# Fitting a Minibinder to a Glycerol-3-Phosphate Responsive Antiterminator

Let's begin with the surface our binder covers: a stretch of strands, loops and helices where hydrophobic side chains lie beside a cluster of acidic ones. It belongs to the glycerol-3-phosphate responsive antiterminator, an mRNA-binding protein from Thermotogota.

Here is the target: MLKGIIAALWNRKERPESVVPETVFFLNGGLFEIQERIDRFKAAGKKVFVDIDFVSGLSGDEDSVLYLKKSGVDGIITAKLRIFKQAVNAGMHQSLLRFFVLDSRAVEKGIQTIVSNGVRNIEILPGIVAAKVAPKIRVHAPETTIVAAGLIDSVEEIEMLKNHVDGVSTSSTALWTYRW

And here is our starting design, a 75-residue minibinder with three helices: MSDDDDLTEEELEALKAERESGAEDPLEGMEFVGRLLDAKYEFMVANGYPEDELRRTRRLMRAAERQIEELRREQ

Predicted structure:
């Protein structure tokens, strides 16, 4: 289960021993490095999720899903419902569907998508918005895991979120030691 | 005016992370970060967030605008 602080990794040079959280999100990557990177973090006992939409050399299609499944990730992250469904159908049940909450209509559409498709895990951006959006989602989909992500870089933001969401993804290394 | 317009290292890293995760084209990525910041700011205003939080967000918005302008000149 995705809970607590999640390390969002974008540098592509991070070492597993310097990453405090047990779960990592690879926000980017390249086809020729991603397997070795996954292997390194998995060998260190980390749960690894890959943002399939932003791996250079992967087109983010069905073959990309099968590739990552064989690579041993715990799941993928994607904004594309079709790709999300393919990941779950391939057995990556912890994969997350990403929602960008840029206005109030995105909230209503997001709730419809979650309910209609039985979505079990979601990521909401920008992260602070999840403090108000998560309660609305809970009314309609109480079993869905909610991760807040995007532009979260202060303890104050985590304090606002932790009673409403299941986890917070952050690239801020200072926050990786926050005790949930 | 003040040092308030200078981003902390943590704020700079947050902008870089969002840019790199948003698009392969740097300008497209930074424009998306700008939209996320706008949504964050509007949400915080509508929900009565403290002025200190609003000011921090406006600093990030200005930094994103500067980066967008720079990237546009290079193209």
């Amino acid at each position: 289960m995705l809970k607590g602080i999640i390390a969002a990794l974008w540098n592509r040079k991070e070492r597993p021993e310097s990453v405090v959280p047990e779960t990592v999100f690879f926000l980017n990557g390249g086809l020729f490095e991603i397997q070795e990177r996954i292997d390194r973090f998995k060998a260190a006992g980390k749960k690894v999720f890959v943002d399939i939409d932003f791996v250079s050399g992967l087109s983010g299609d069905e073959d990309s899903v099968l590739y990552l499944k064989k690579s041993g990730v715990d799941g993928i992250i994607t904004a594309k419902l079709r790709i999300f469904k393919q990941a779950v159908n391939a057995g990556m049940h912890q994969s997350l569907l990403r929602f960008f909450v840029l206005d109030s209509r995105a909230v209503e559409k997001g709730i419809q998508t979650i309910v209609s498709n039985g979505v079990r895990n979601i990521e909401i951006l920008p992260g602070i918005v999840a403090a108000k959006v998560a309660p609305k989602i809970r009314v309609h989909a109480p079993e869905t895991t909610i991760v807040a992500a995007g532009l979260i870089d202060s303890v104050e933001e985590i304090e606002m979120l932790k009673n409403h969401v299941d986890g917070v993804s952050t690239s801020s290394t200072a926050l990786w030691t926050y005790r949930w | 005016m003040s040092d308030d317009d200078d981003l902390t290292e943590e704020e700079l890293e947050a902008l870089k992370a969002e840019r790199e995760s948003g698009a392969e084209d740097p300008l497209e990525g930074m424009e998306f970060v700008g939209r996320l910041l706008d949504a964050k700011y509007e949400f915080m205003v509508a929900n009565g967030y403290p002025e200190d939080e609003l000011r921090r967000t406006r600093r990030l918005m200005r930094a994103a605008e500067r980066q967008i302008e720079e990237l546009r000149r290079e193209q």

All the structures and binding effects we discuss are computed predictions, so experiments might tell another story. Each mutant is made from the best design so far and compared with it.

## E11Y

Binder E11, in the first helix, sits near another negative charge, target D153. With tyrosine here, predicted binding is weaker, and we keep the starting design. Removing a repulsion sounds helpful, but the mutant has no reliably modelled placement, so contacts cannot explain the result.

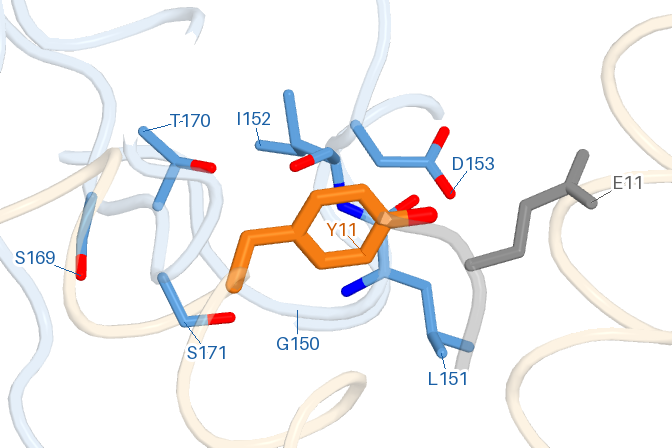
E11Y is overlaid on the earlier pose, with the old side chain gray, the new one orange, and target residues including L151, D153 and S171 blue. Only one of the repeated predictions is pictured each time, with dashes for its possible hydrogen bonds; the description keeps to bonds found in a majority of the models.

## R35E/F43M

In the binder's second helix, R35 grazes target L102, while F43 rests against target I128, V129 and K132. Changing them to glutamate and methionine is predicted to be severely damaging. The binder's placement becomes uncertain, and we cannot divide the blame between the substitutions.

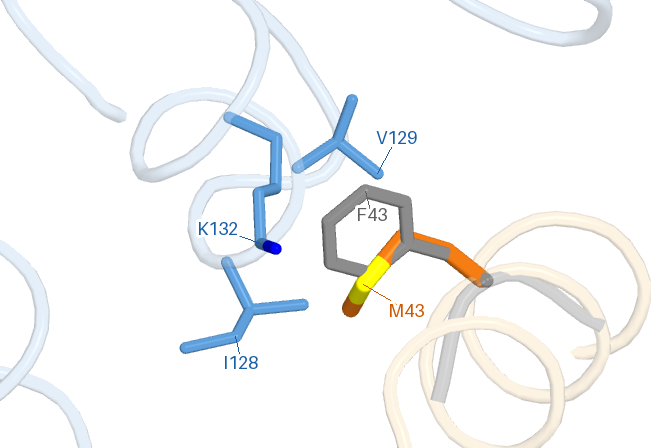
F43M is overlaid on the earlier pose beside target I128, V129 and K132.

## N47L

Farther along that helix, binder N47 lies against target K132. Leucine is predicted to be tolerated, without a gain, so asparagine stays. The leucine only brushes target I128 and M160, probably burying too little surface to matter.

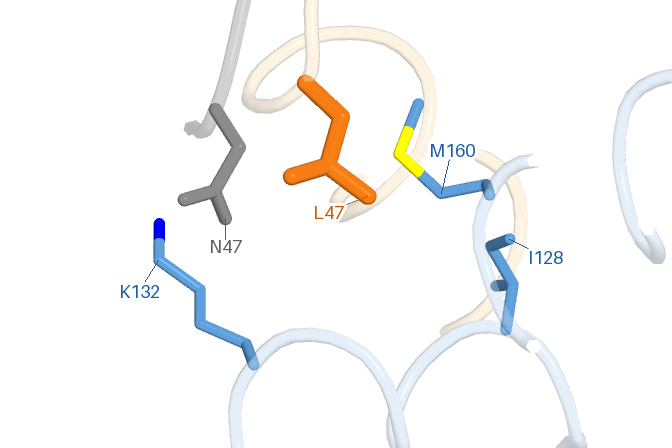
N47L appears with target I128, K132 and M160.

## Y49F

Binder Y49 reaches from a loop to target I128 and M160. What happens if we remove its hydroxyl? Predicted binding is stronger, and we carry Y49F forward.

The ring keeps the same partners, which may prefer its less polar edge. Elsewhere, binder F43 gains target M160 and binder K40 gains a salt bridge to target D153, while binder R56 loses its bridge to target E157. Some of the benefit may therefore be indirect.

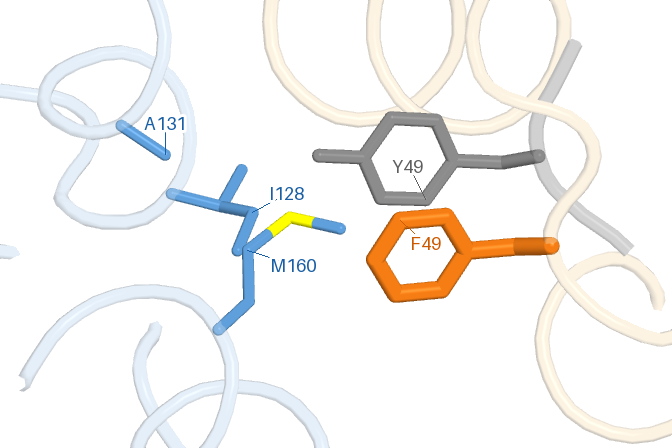
Y49F appears with target I128, A131 and M160.

## S21T/K40R

Binder S21, in the first helix, touches target L27. Binder K40, in the second, lies along target I128, hydrogen-bonds to the backbone of target L151, and forms salt bridges with target D153 and E157. With threonine and arginine in their places, predicted binding is much weaker.

The threonine only skims target F54. The arginine keeps the hydrogen bond and the E157 bridge but loses D153, and neighbouring binder residues lose packing. Perhaps its broader head fits poorly, although this mutant doesn't isolate it.

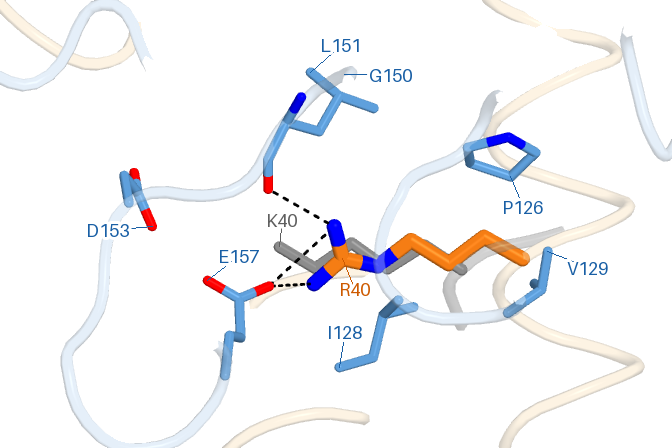
K40R appears with target P126, I128, L151, D153 and E157.

## A39V

Next door, binder A39 contacts target P126. Enlarging it to valine is predicted to be advantageous, and A39V joins Y49F. The valine reaches target L102 as well as P126, plausibly filling hydrophobic space that alanine leaves open.

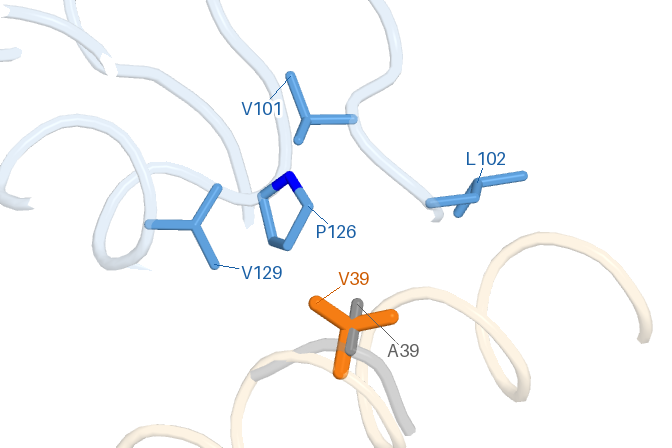
A39V appears with target V101, L102, P126 and V129.

## V39T/K40V

Now binder V39, against target L102 and P126, becomes threonine, and binder K40, paired with target D153 and E157, becomes valine. Predicted binding is far weaker, and no dependable arrangement emerges. Valine cannot supply lysine's salt bridges, and threonine brings a hydroxyl to a nonpolar spot; either could contribute.

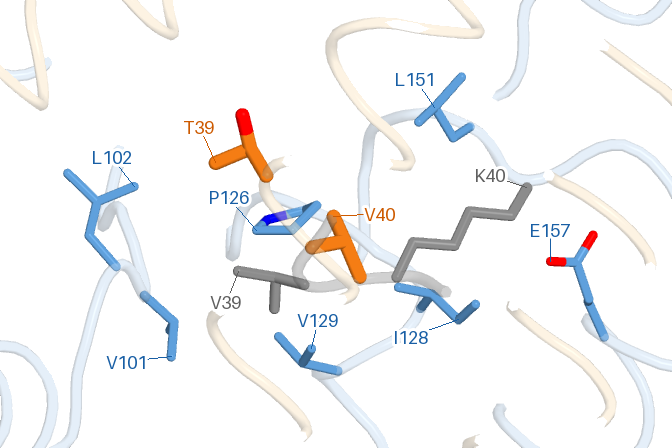
V39T/K40V appears with target L102, P126, I128, L151 and E157.

## E13Q

Back in the first helix, binder E13 leans on target W10. Glutamine leaves predicted binding essentially unchanged and isn't adopted. It makes the same contact, suggesting that the charge matters little here.

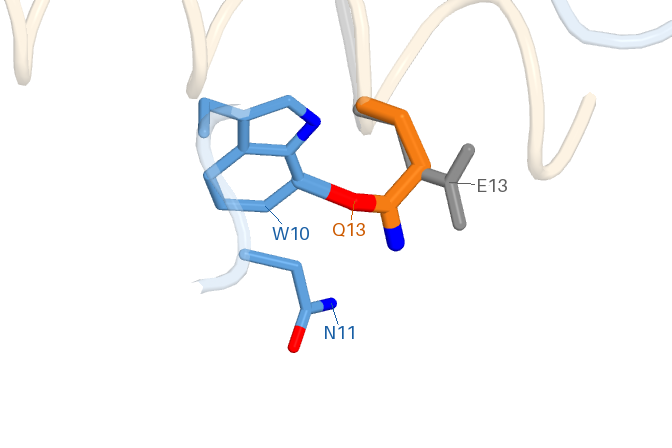
E13Q appears with target W10 and N11.

## L37E

Binder L37, in the second helix, meets target L151. Glutamate here is predicted to be damaging. It still touches L151, so the likely cost is pulling a charged group out of water and holding it against a hydrophobic side chain.

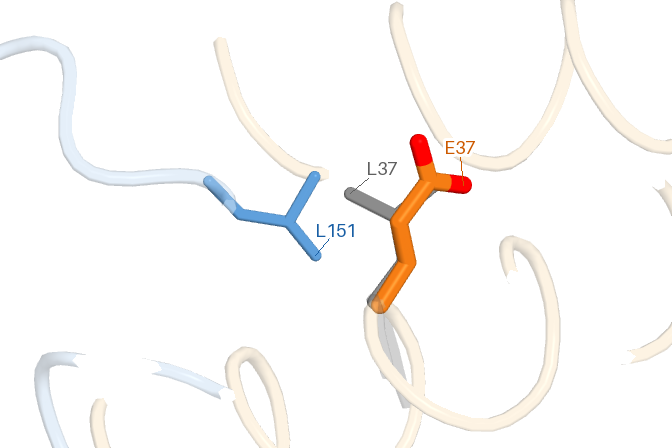
L37E appears with target L151.

## F43V

Binder F43 now spans target I128, V129 and M160. Shrinking it to valine is predicted to be tolerated, though with no gain we keep phenylalanine. Valine retains only I128, so the ring's full reach seems dispensable in this design.

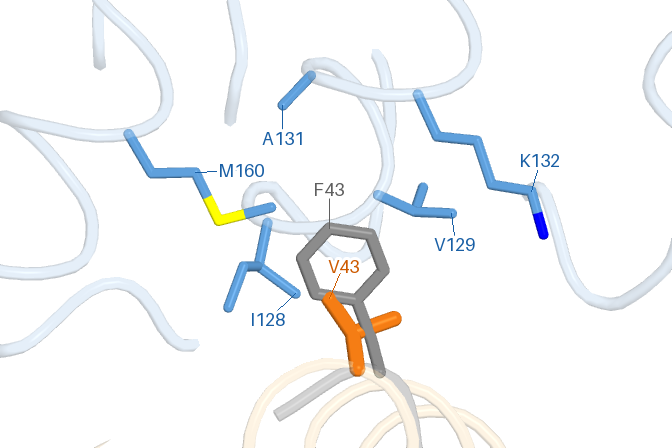
F43V appears with target I128, V129, K132 and M160.

## A23G

Binder A23, in a loop, makes glancing contact with target F54. With glycine, predicted binding is about the same, and alanine stays. The contact remains marginal, so the methyl group probably contributes little.

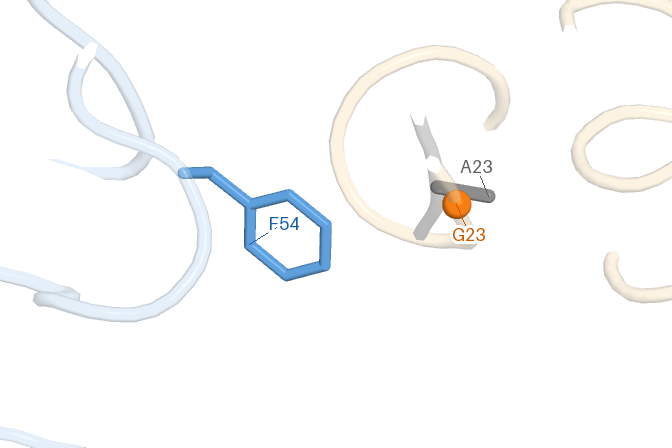
A23G appears with target F54.

## K40Y/F43Y

Here tyrosines replace both binder K40, the partner of target L151, D153 and E157, and binder F43, which covers target I128, V129 and M160. The pair is predicted to be highly damaging. We have no trustworthy complex to inspect, but losing the positive charge and crowding the helix face are both plausible causes.

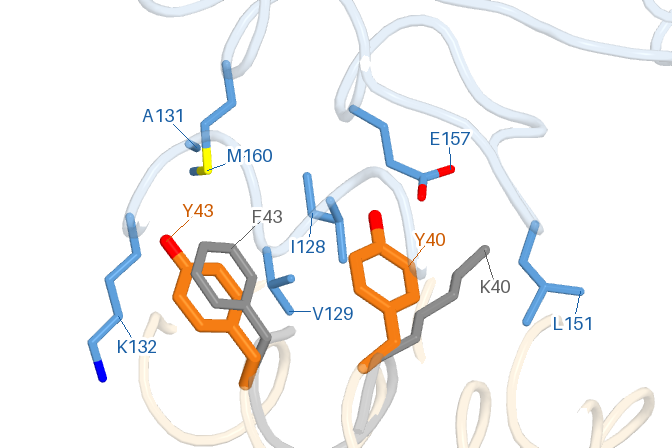
K40Y/F43Y is overlaid on the earlier pose beside target I128, V129, L151, E157 and M160.

## S21T/R35S

Binder S21, against target L27, again becomes threonine, while binder R35, at the fringe of target L102, becomes serine. This combination is predicted to be tolerated, and the best design so far stands.

The threonine brushes target F54 and F100, and the serine barely reaches L102. Since S21T is accommodated here, K40R becomes the likelier culprit in the earlier pair.

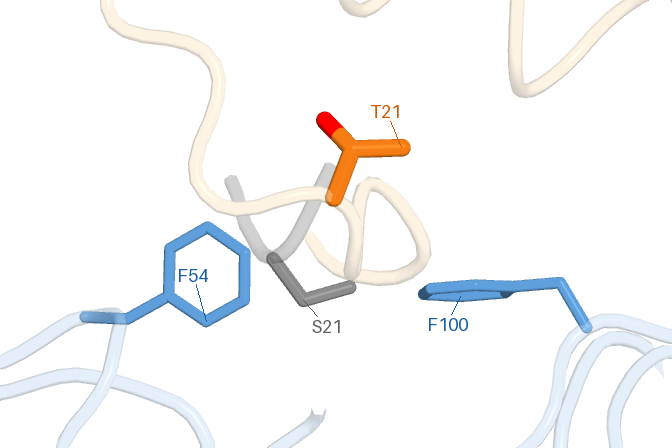
S21T appears with target F54 and F100, with the old binder overlaid on the new pose.

## G22Y/E24F

Binder G22, ending the first helix, hardly reaches target F54, and binder E24, in the following loop, has no steady partner. With tyrosine and phenylalanine there, predicted binding is stronger, and both go forward.

The tyrosine settles against target F100 and L125, and the phenylalanine against target F54 and S56. Hydrogen bonds also appear from binder E20 to target N28 and from the backbone of binder S21 to target R98. Covering more hydrophobic surface probably helps, though we cannot credit either ring alone.

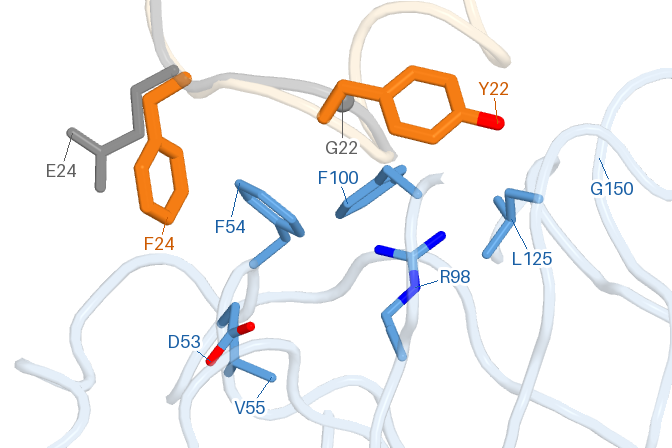
G22Y/E24F appears with target F54, R98, F100 and L125.

## A17G/F32M

Binder A17, in the first helix, touches target W10, and binder F32, in the second, sits on target F100 and L102. Substituting glycine and methionine is predicted to be advantageous, so we keep both.

The glycine has little contact with W10, while the methionine retains F100 and L102. Binder E13, S21 and L36 gain packing against target W10, L27 and F100, respectively. Smaller or more flexible residues may let their neighbours settle closer, but the substitutions' separate effects are unknown.

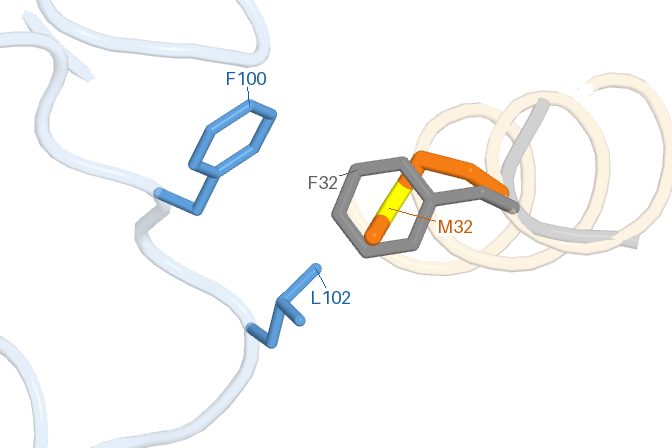
F32M appears with target F100 and L102.

## L37I/E53L

Binder L37 contacts target L151, while binder E53, in the third helix, lies near the like charges of target E156 and E157. With isoleucine and leucine, respectively, predicted binding hardly changes, and neither is retained.

The isoleucine preserves the L151 contact, and the leucine lies against target S154 and E156. The repulsion it removes may have been mild, or the substitutions may offset each other.

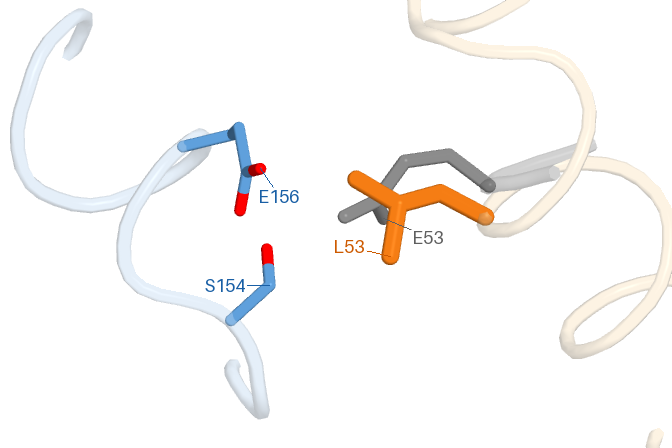
E53L appears with target S154 and E156.

## A17G/G22Y/E24F/F32M/A39V/Y49F

Together, these substitutions give our best design overall, with a confidently modelled interface and much stronger predicted binding than the start.

Here is its sequence: MSDDDDLTEEELEALKGERESYAFDPLEGMEMVGRLLDVKYEFMVANGFPEDELRRTRRLMRAAERQIEELRREQ

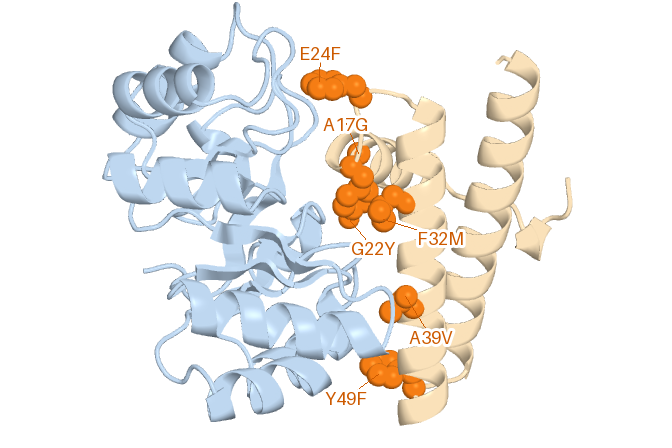
The whole complex shows the target in pale blue and the binder in pale orange, with side chains that differ from the start as orange spheres.

So what does this target want? The predictions favor broad hydrophobic coverage: aromatic rings at binder positions 22 and 24 over target F100, L125 and F54, and methionine at 32, tested only alongside glycine at 17. They also favor valine at binder position 39 against target L102 and P126, and phenylalanine at 49 against target I128 and M160. Binder position 37 suits an aliphatic side chain, and 43 accepts phenylalanine or valine.

At the acidic cluster, they favor keeping binder K40, which links target D153, E157 and the L151 backbone. Every mutant replacing it has much weaker predicted binding, although each carries a second substitution. The predictions also argue against E11Y, against R35E/F43M, and against putting a negative charge at binder position 37, where target L151 appears to want a hydrophobic partner.